Scientist: The target is a bacterial polymerase nucleotidyl transferase domain-containing protein, with this sequence: MEGLEKVVQELRVNSIEGEIWIDGSFVTEKMNPEDVDLVLRIAAQFYENATQTRREAVNWLASNLRNTHLCHSYYFMEWPEDHTNYWVGQYMYNYWMRQFGFSRSNEMKGIPVVVL

The starting minibinder is: NDYRYRLTIKNLDYGDEVSRYFNDEEAMLDQLFTLLNFLKQIGRMDDDEFDEARRRARRGVERGEVTLEYEKGGPLRVRVRQ

Predicted structure:
């Protein structure tokens, strides 16, 4: 959890807006309970209009944070329905929903969310 | 009457082949690069492969044809048509 808190703090310091979906094995009987999977859901317009510093913070999130923060971290963008990228945004959303919204036995489960 | 660009995506869903059509090169490349970044994040390509795929796409658009096909071991397909 300490690594997750540091990731959230870094995103907040950089004024990143969006949702962080959290999935972690520490709630189960996993041997390494400190590992956390997270994905930042962000509006594409926010990313495109962001300062270079904010874009770099988002890109940093998708770098390898396993060794420094014990996090497997990702991001994906979403577009409004009338944008040509809407399809690819929905494809990525469905991929992450499948990874975070279902257990290993394919049962639906809630997704903890931090709103930024 | 004809679209200038066709982006063909294979094996991103059920192994189906989906074509997306564009008149704007920037819009086509933006969608392609978004998919490449996604593939990199989920471990389907590394940084070098990602950079090379982007370079190939830009070169292919200039020459009027490029094929990027993603599957296990394959690239995404991009086709430029005038």
């Amino acid at each position: 959890m300490e690594g997750l808190e540091k990731v959230v703090q870094e995103l907040r310091v950089n004024s990143i807006e969006g949702e962080i979906w959290i999935d972690g094995s520490f709630v189960t009987e996993k041997m390494n309970p400190e590992d956390v999977d997270l994905v930042l859901r962000i509006a594409a317009q926010f990313y495109e209009n962001a300062t270079q510093t904010r874009r770099e913070a988002v890109n940093w999130l998708a770098s390898n944070l396993r060794n420094t923060h014990l996090c497997h971290s990702y991001y994906f963008m979403e577009w409004p329905e009338d944008h040509t990228n809407y399809w690819v945004g929905q494809y990525m959303y469905n991929y992450w929903m499948r990874q975070f919204g279902f257990s290993r036995s394919n049962e639906m489960k809630g997704i903890p969310v931090v709103v930024l | 009457n004809d679209y200038r660009y066709r982006l063909t995506i294979k094996n991103l869903d059920y192994g189906d082949e989906v074509s997306r059509y564009f008149n704007d090169e920037e819009a086509m490349l933006d969608q392609l690069f978004t998919l490449l970044n996604f593939l990199k994040q989920i471990g389907r390509m590394d940084d070098d492969e990602f950079d090379e795929a982007r370079r190939r796409a830009r070169r292919g658009v200039e020459r009027g044809e490029v094929t990027l096909e993603y599957e296990k071991g394959g690239p995404l397909r991009v086709r430029v048509r005038q």

Colleague: The structures are all models, and whether an edit strengthens, weakens or maintains binding is computed rather than measured.

Scientist: The first candidate is F38W. In the binder's first helix, F38 rests against the target's Y91, M92, Y95 and W96. What does tryptophan do there?

Colleague: It is expected to hurt badly. The binder no longer has a reliable modelled position on the target, so there are no new contacts to read. Those target residues form a largely aromatic surface, and the bigger double ring may not fit where phenylalanine does.

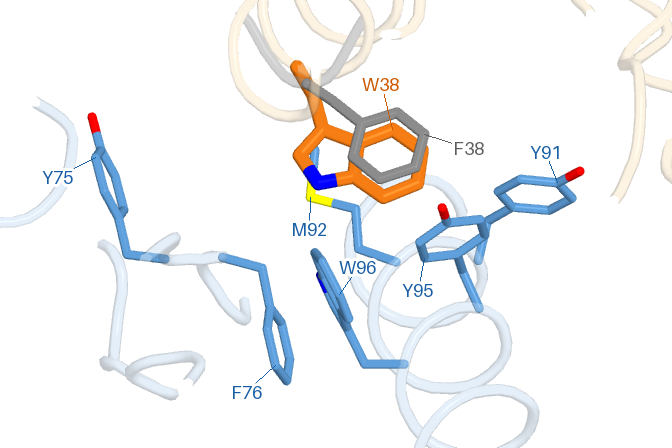
F38W beside the target's Y91, M92, Y95 and W96, with the old side chain gray, the new one orange and target residues blue. In every panel, a dashed line is a polar contact in that particular model; a bond that most other predictions lack is treated as absent in the text.

Scientist: What about D13A? The binder's D13 is in a loop and has no regular contact with the target.

Colleague: Predicted binding stays about level. Alanine makes no lasting contact either, so the acidic group appears dispensable. The starting design remains the running best.

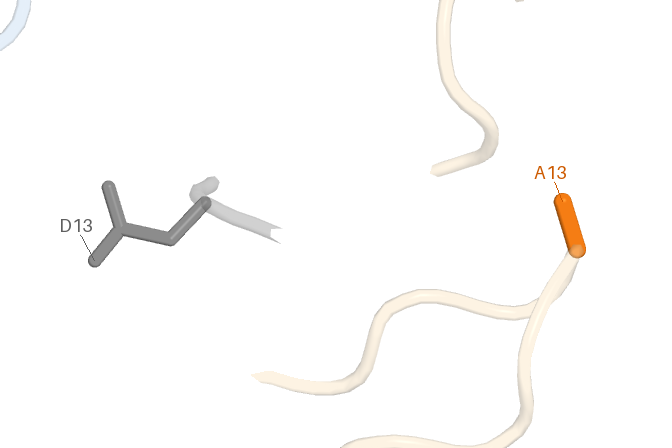
D13A, with the old binder laid onto the new pose and no target residue near enough to draw.

Scientist: F38Y keeps the ring that meets the target's Y91, M92, Y95 and W96, and adds a hydroxyl. How does it fare?

Colleague: That is expected to hurt, and the binding arrangement becomes uncertain. A hydroxyl needs both room and a hydrogen-bond partner when it is buried, and this site may not supply them.

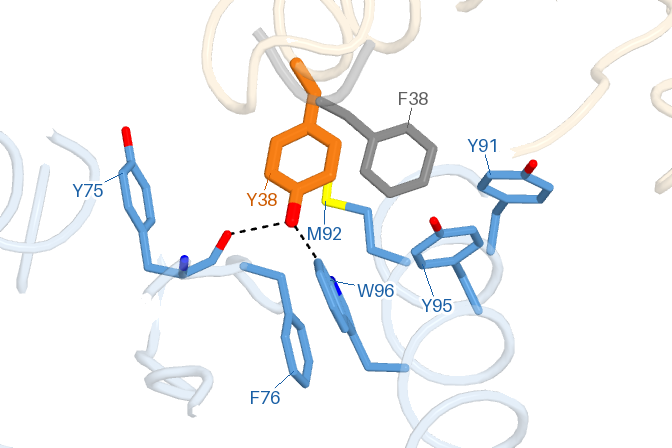
F38Y among the target's Y75, F76, Y91, M92, Y95 and W96.

Scientist: Then Q41D, in the same helix. The binder's Q41 lies against the target's A62 and Y75 and hydrogen-bonds to the backbone of Y75.

Colleague: Expect it to hurt a great deal. No trustworthy placement emerges. Aspartate is shorter than glutamine, carries a charge and normally cannot donate a hydrogen bond, so it probably cannot reproduce the link to the backbone.

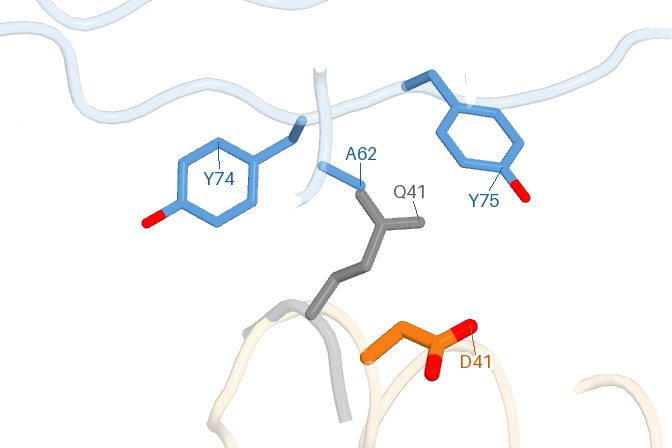
Q41D near the target's A62, Y74 and Y75.

Scientist: How about T34N? T34, also in the binder's first helix, touches the target's W79, V88 and M92.

Colleague: This edit is expected to help, and the candidate becomes the running best. N34 still sits against W79 and V88, but loses the contact with M92 and shows no new hydrogen bond, so the contacts don't explain the gain. One possibility is that removing threonine's branch next to the backbone lets the helix settle more comfortably.

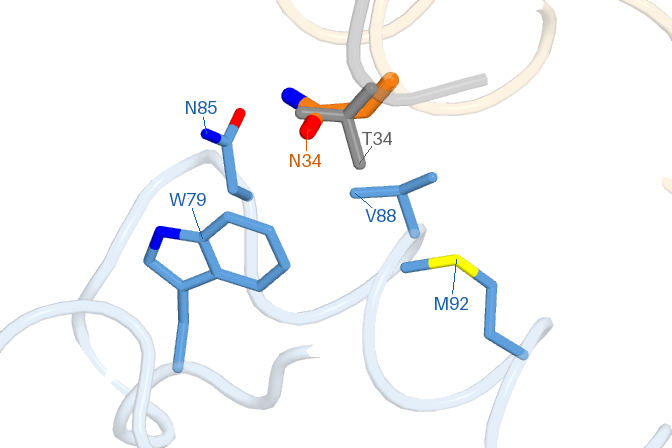
T34N with the target's W79, N85, V88 and M92.

Scientist: With N34 carried forward, take Y70F. On the binder's third strand, Y70 hydrogen-bonds to the target's Y91.

Colleague: The edit is expected to hurt. F70 only grazes Y91. Phenylalanine is tyrosine without the hydroxyl, so the lost hydrogen bond is the likely cause, and the ring alone seems to offer little. Y70 stays.

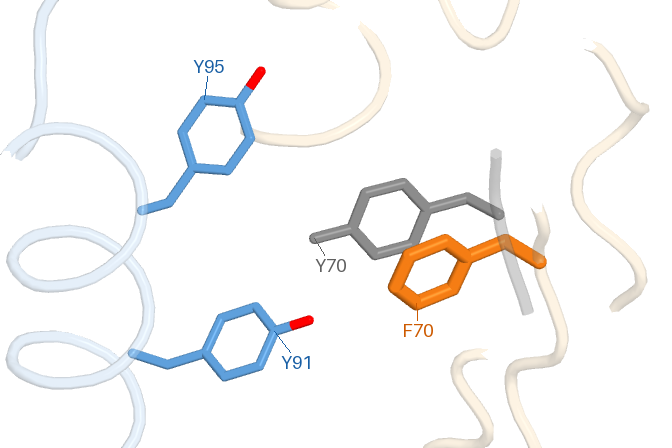
Y70F beside the target's Y91 and Y95.

Scientist: And Y14E? The binder's loop residue Y14 leans on the target's R98 and hydrogen-bonds to Q99.

Colleague: Little change is expected, and the edit isn't kept. E14 still contacts R98 but gives up the bond to Q99. A glutamate beside an arginine might suggest a salt bridge, yet none appears. Perhaps these loop contacts contribute little overall.

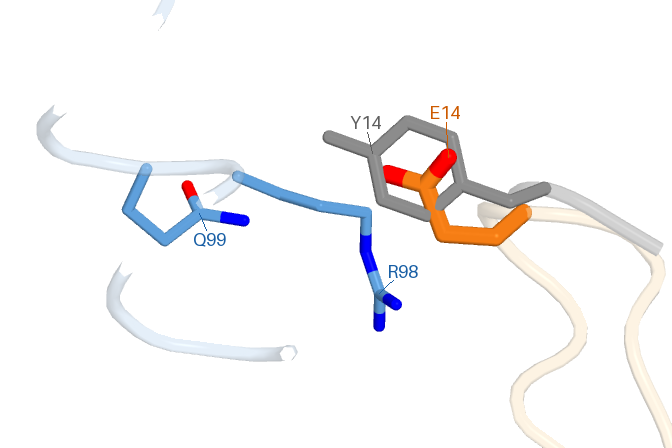
Y14E next to the target's R98 and Q99.

Scientist: L35F puts a ring in the binder's first helix, where L35 touches the target's V88. What happens?

Colleague: It comes out roughly even in predicted binding, so L35 remains. F35 reaches Y91 as well as V88. Elsewhere, though, the binder's I9 loses contact with the target's Y91, Y14 with R98, and Q31 with N85. The extra bulk may shift the interface, trading some contacts for another.

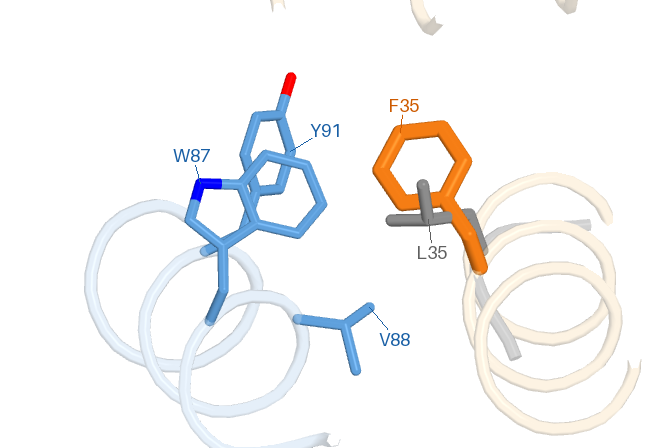
L35F with the target's W87, V88 and Y91.

Scientist: What if the binder's Y70, with its hydrogen bond to the target's Y91, becomes acidic through Y70E?

Colleague: Y70E is expected to hurt. The glutamate makes no consistent contact with the target, and the same I9, Y14 and Q31 contacts disappear as with L35F. Those losses came at no clear net cost there, so the missing bond to Y91 is the better suspect, as it is for Y70F. Tyrosine probably supplies both the reach and the polar tip.

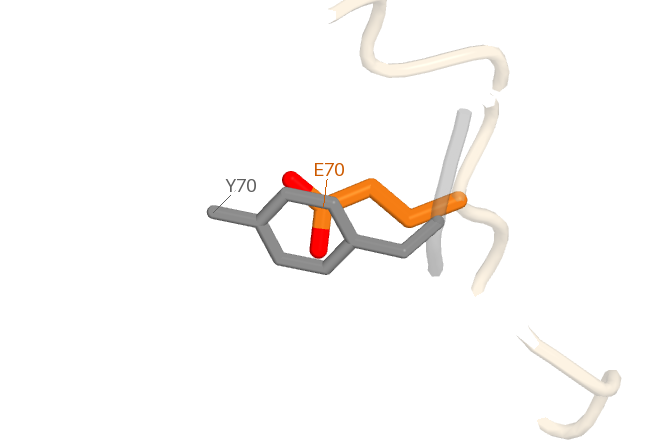
Y70E, with the old binder superimposed on the new pose and no target residue close enough to show.

Scientist: Consider F38L. In the running best, F38 nestles against the target's M92, Y95 and W96. Leucine is also hydrophobic, but smaller.

Colleague: It is expected to hurt severely, leaving no dependable model of the complex. Leucine lacks the broad, flat face that phenylalanine presents to aromatic neighbours. Taken with tryptophan and tyrosine, this suggests that the site selects for shape and size as well as hydrophobicity.

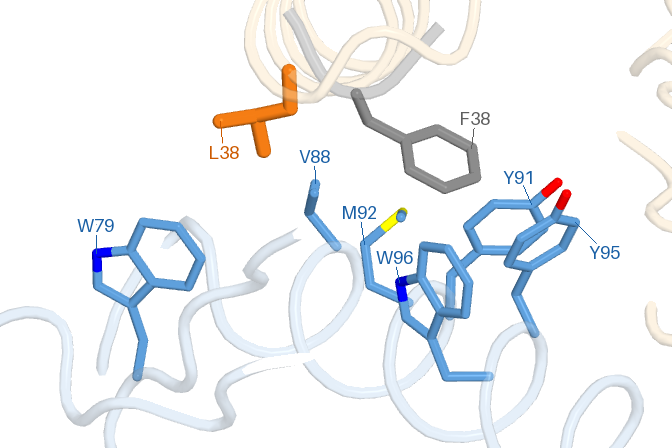
F38L among the target's W79, V88, Y91, M92, Y95 and W96.

Scientist: What does Q31I do? From the binder's first helix, Q31 hydrogen-bonds to the backbone of the target's T84 and rests on N85.

Colleague: The prediction is that it hurts heavily. I31 touches N85, W87 and V88, but the backbone bond is gone, and the binder's Y14 loses its contact with R98. Isoleucine has no polar group to offer T84, and the added nonpolar contact apparently cannot compensate. Touching more of the target does not guarantee a better fit.

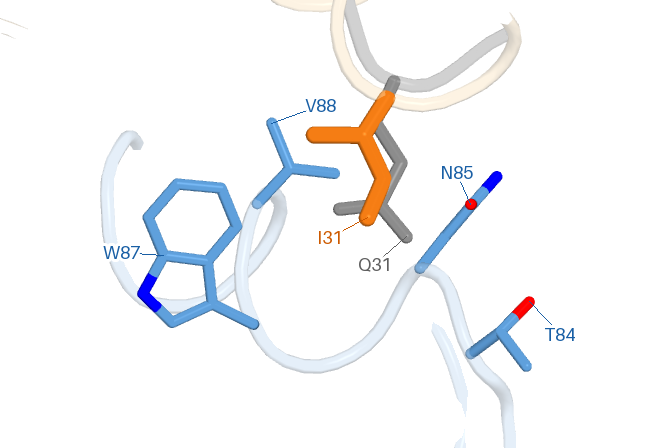
Q31I with the target's T84, N85, W87 and V88.

Scientist: Now R20I, on the binder's second strand. R20 lies against the target's W87.

Colleague: That edit is expected to hurt a lot, and where the binder sits becomes unclear. Arginine can lay its long chain and flat, charged tip along a tryptophan ring. Isoleucine suits a strand, but it is short and uncharged and probably cannot engage W87 that way.

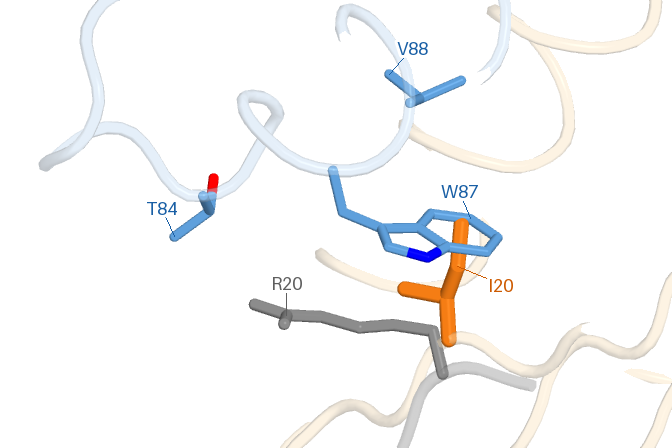
R20I near the target's T84, W87 and V88, with the variant laid onto the earlier design's pose.

Scientist: F38Y comes up again, this time with N34 present and F38 touching the target's M92, Y95 and W96. What is the prediction in this setting?

Colleague: Here it is expected to hurt sharply against the running best, again without a credible bound arrangement. The hydroxyl seems unwelcome whether the binder has threonine or asparagine at 34, which fits a snug site for a plain phenyl ring.

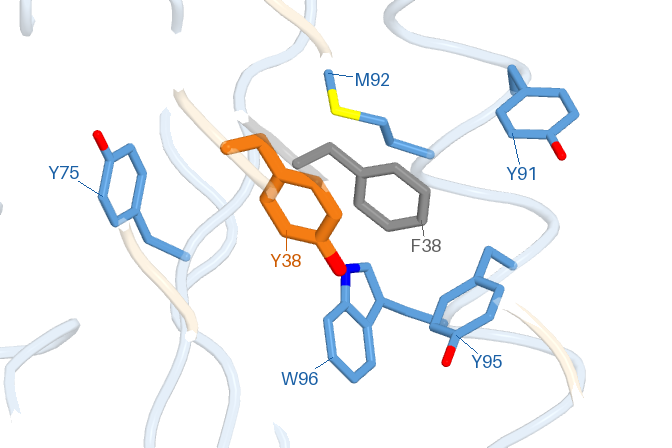
F38Y near the target's Y75, Y91, M92, Y95 and W96, with the variant overlaid on the earlier design's pose.

Scientist: And I42E? One helical turn beyond F38, the binder's I42 contacts the target's Y95 and W96.

Colleague: Expect this to hurt greatly. The complex cannot be modelled with any assurance. Glutamate would replace a nonpolar contact with a charge, and shielding that charge from water against aromatic rings is probably costly.

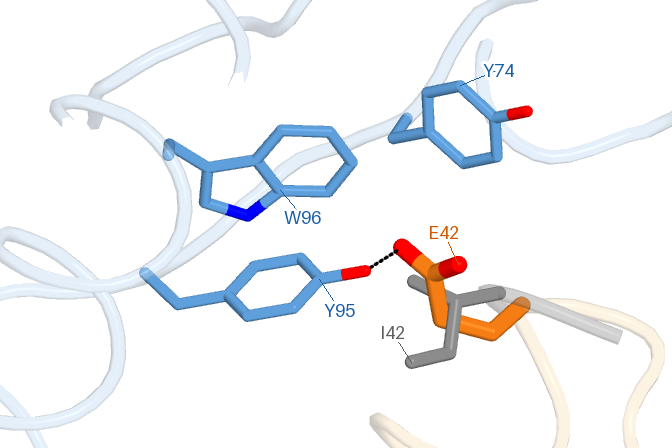
I42E beside the target's Y74, Y95 and W96.

Scientist: F33E is in the binder's first helix too. F33 has no persistent contact with the target. How does that candidate do?

Colleague: It is expected to help, and it becomes the running best, carrying both T34N and F33E. E33 makes no steady contact either, but the binder's I42 now also reaches the target's Y74. The effect looks indirect. Glutamate may suit this spot on the helix better or adjust how the helix sits, though the contacts don't establish a cause.

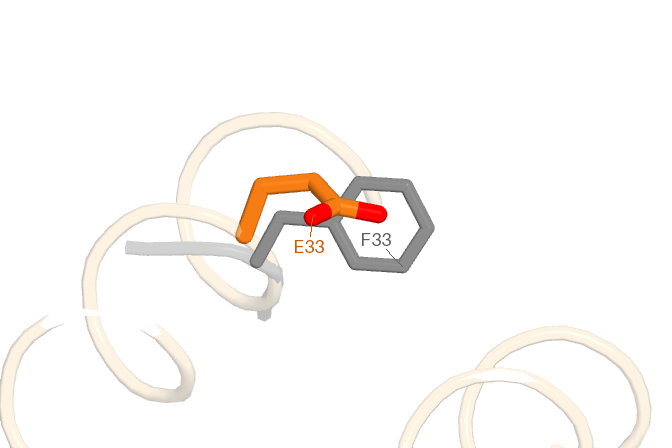
F33E, with no target residue near enough to be drawn.

Scientist: R54E reverses a charge in the binder's second helix, where R54 has no sustained contact with the target. What follows?

Colleague: No real difference is expected, and the edit is left out. E54 also stays clear of the target, so the sign of the charge here seems to matter little.

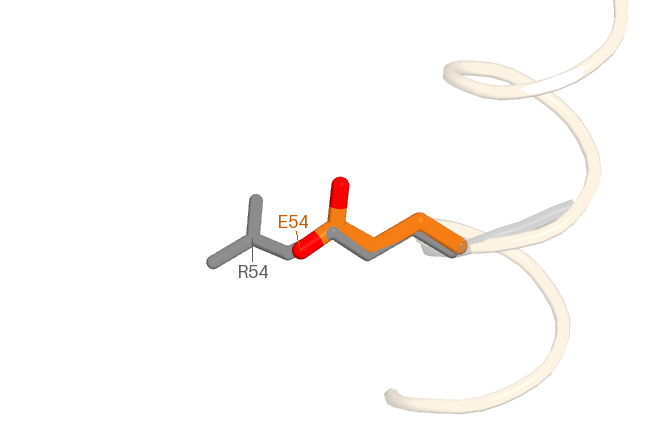
R54E, with no target residue within drawing range.

Scientist: What about Y14E now that E33 is in place? The binder's Y14 still meets the target's R98 and hydrogen-bonds to Q99.

Colleague: Once more, predicted binding is essentially unchanged, and Y14 is retained. E14 merely brushes R98 and has no bond to Q99. A neutral result in both backgrounds suggests that the interface depends little on this tyrosine.

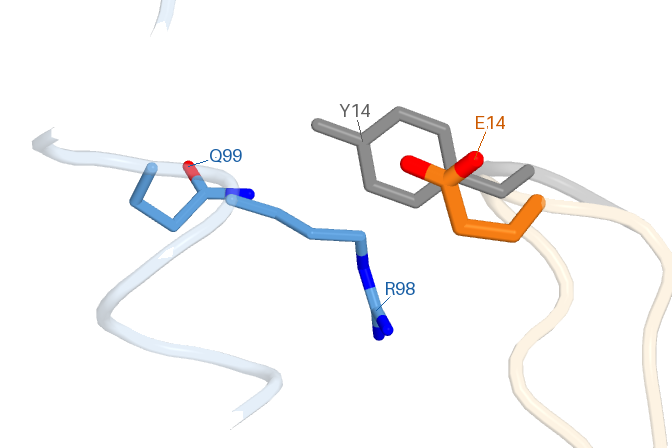
Y14E alongside the target's R98 and Q99.

Scientist: Take N37W. In the binder's first helix, N37 hydrogen-bonds to the target's Y75.

Colleague: It is expected to hurt substantially. W37 lies against Y75, but the hydrogen bond is lost. The binder's Q41 also loses contact with the target's A62, and I42 with Y74. The bulky ring probably props that end of the helix away from the surface.

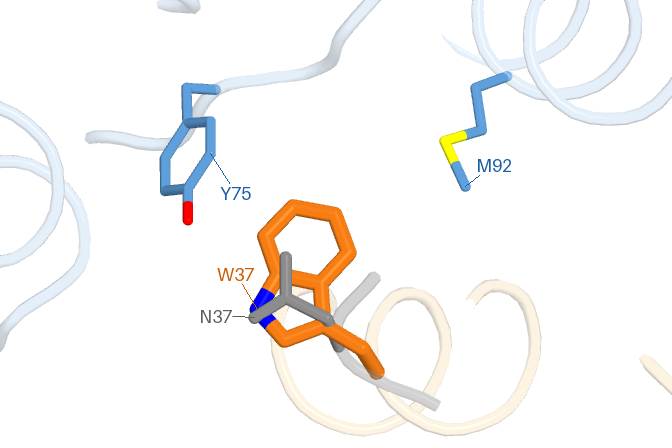
N37W near the target's Y75 and M92.

Scientist: Which design is best overall?

Colleague: The one with F33E+T34N. It is predicted to bind far better than the start, and its interface is modelled with confidence. Its sequence is: NDYRYRLTIKNLDYGDEVSRYFNDEEAMLDQLENLLNFLKQIGRMDDDEFDEARRRARRGVERGEVTLEYEKGGPLRVRVRQ

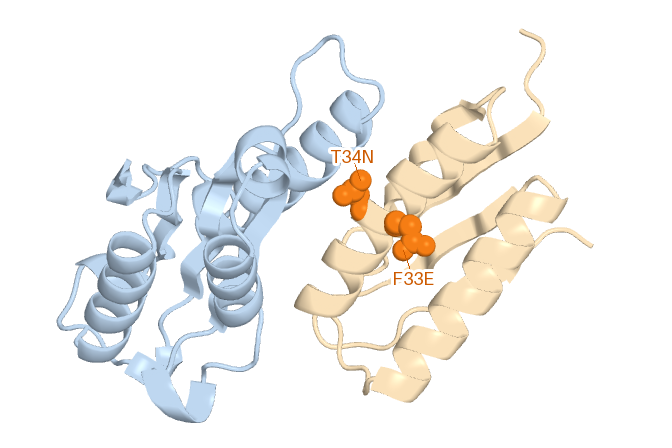
The whole final complex, with the target pale blue, the binder pale orange and the side chains changed by F33E+T34N as orange spheres.

Scientist: So what does this target want from a binder?

Colleague: The predictions favor a helix with a closely fitting nonpolar patch and well-placed polar side chains. The binder needs phenylalanine at 38, against the target's M92, Y95 and W96, and a nonpolar residue like I42 beside Y74, Y95 and W96. Along that helix, Q31 bonds to the backbone of the target's T84, N37 to Y75, and Q41 to the backbone of Y75. From the binder's strands, R20 covers the target's W87 and Y70 offers its hydroxyl to Y91.

Asparagine is preferred to threonine at binder position 34, against the target's W79 and V88, and glutamate to phenylalanine at 33, though neither reason is clear. Positions 13, 14, 35 and 54 tolerate the substitutions tried. The predictions argue against resizing the side chain at 38 or giving it a hydroxyl, putting an acid at 41, 42 or 70, shortening R20 to isoleucine, and trading the hydrogen bonds at 31, 37 or 70 for nonpolar contact.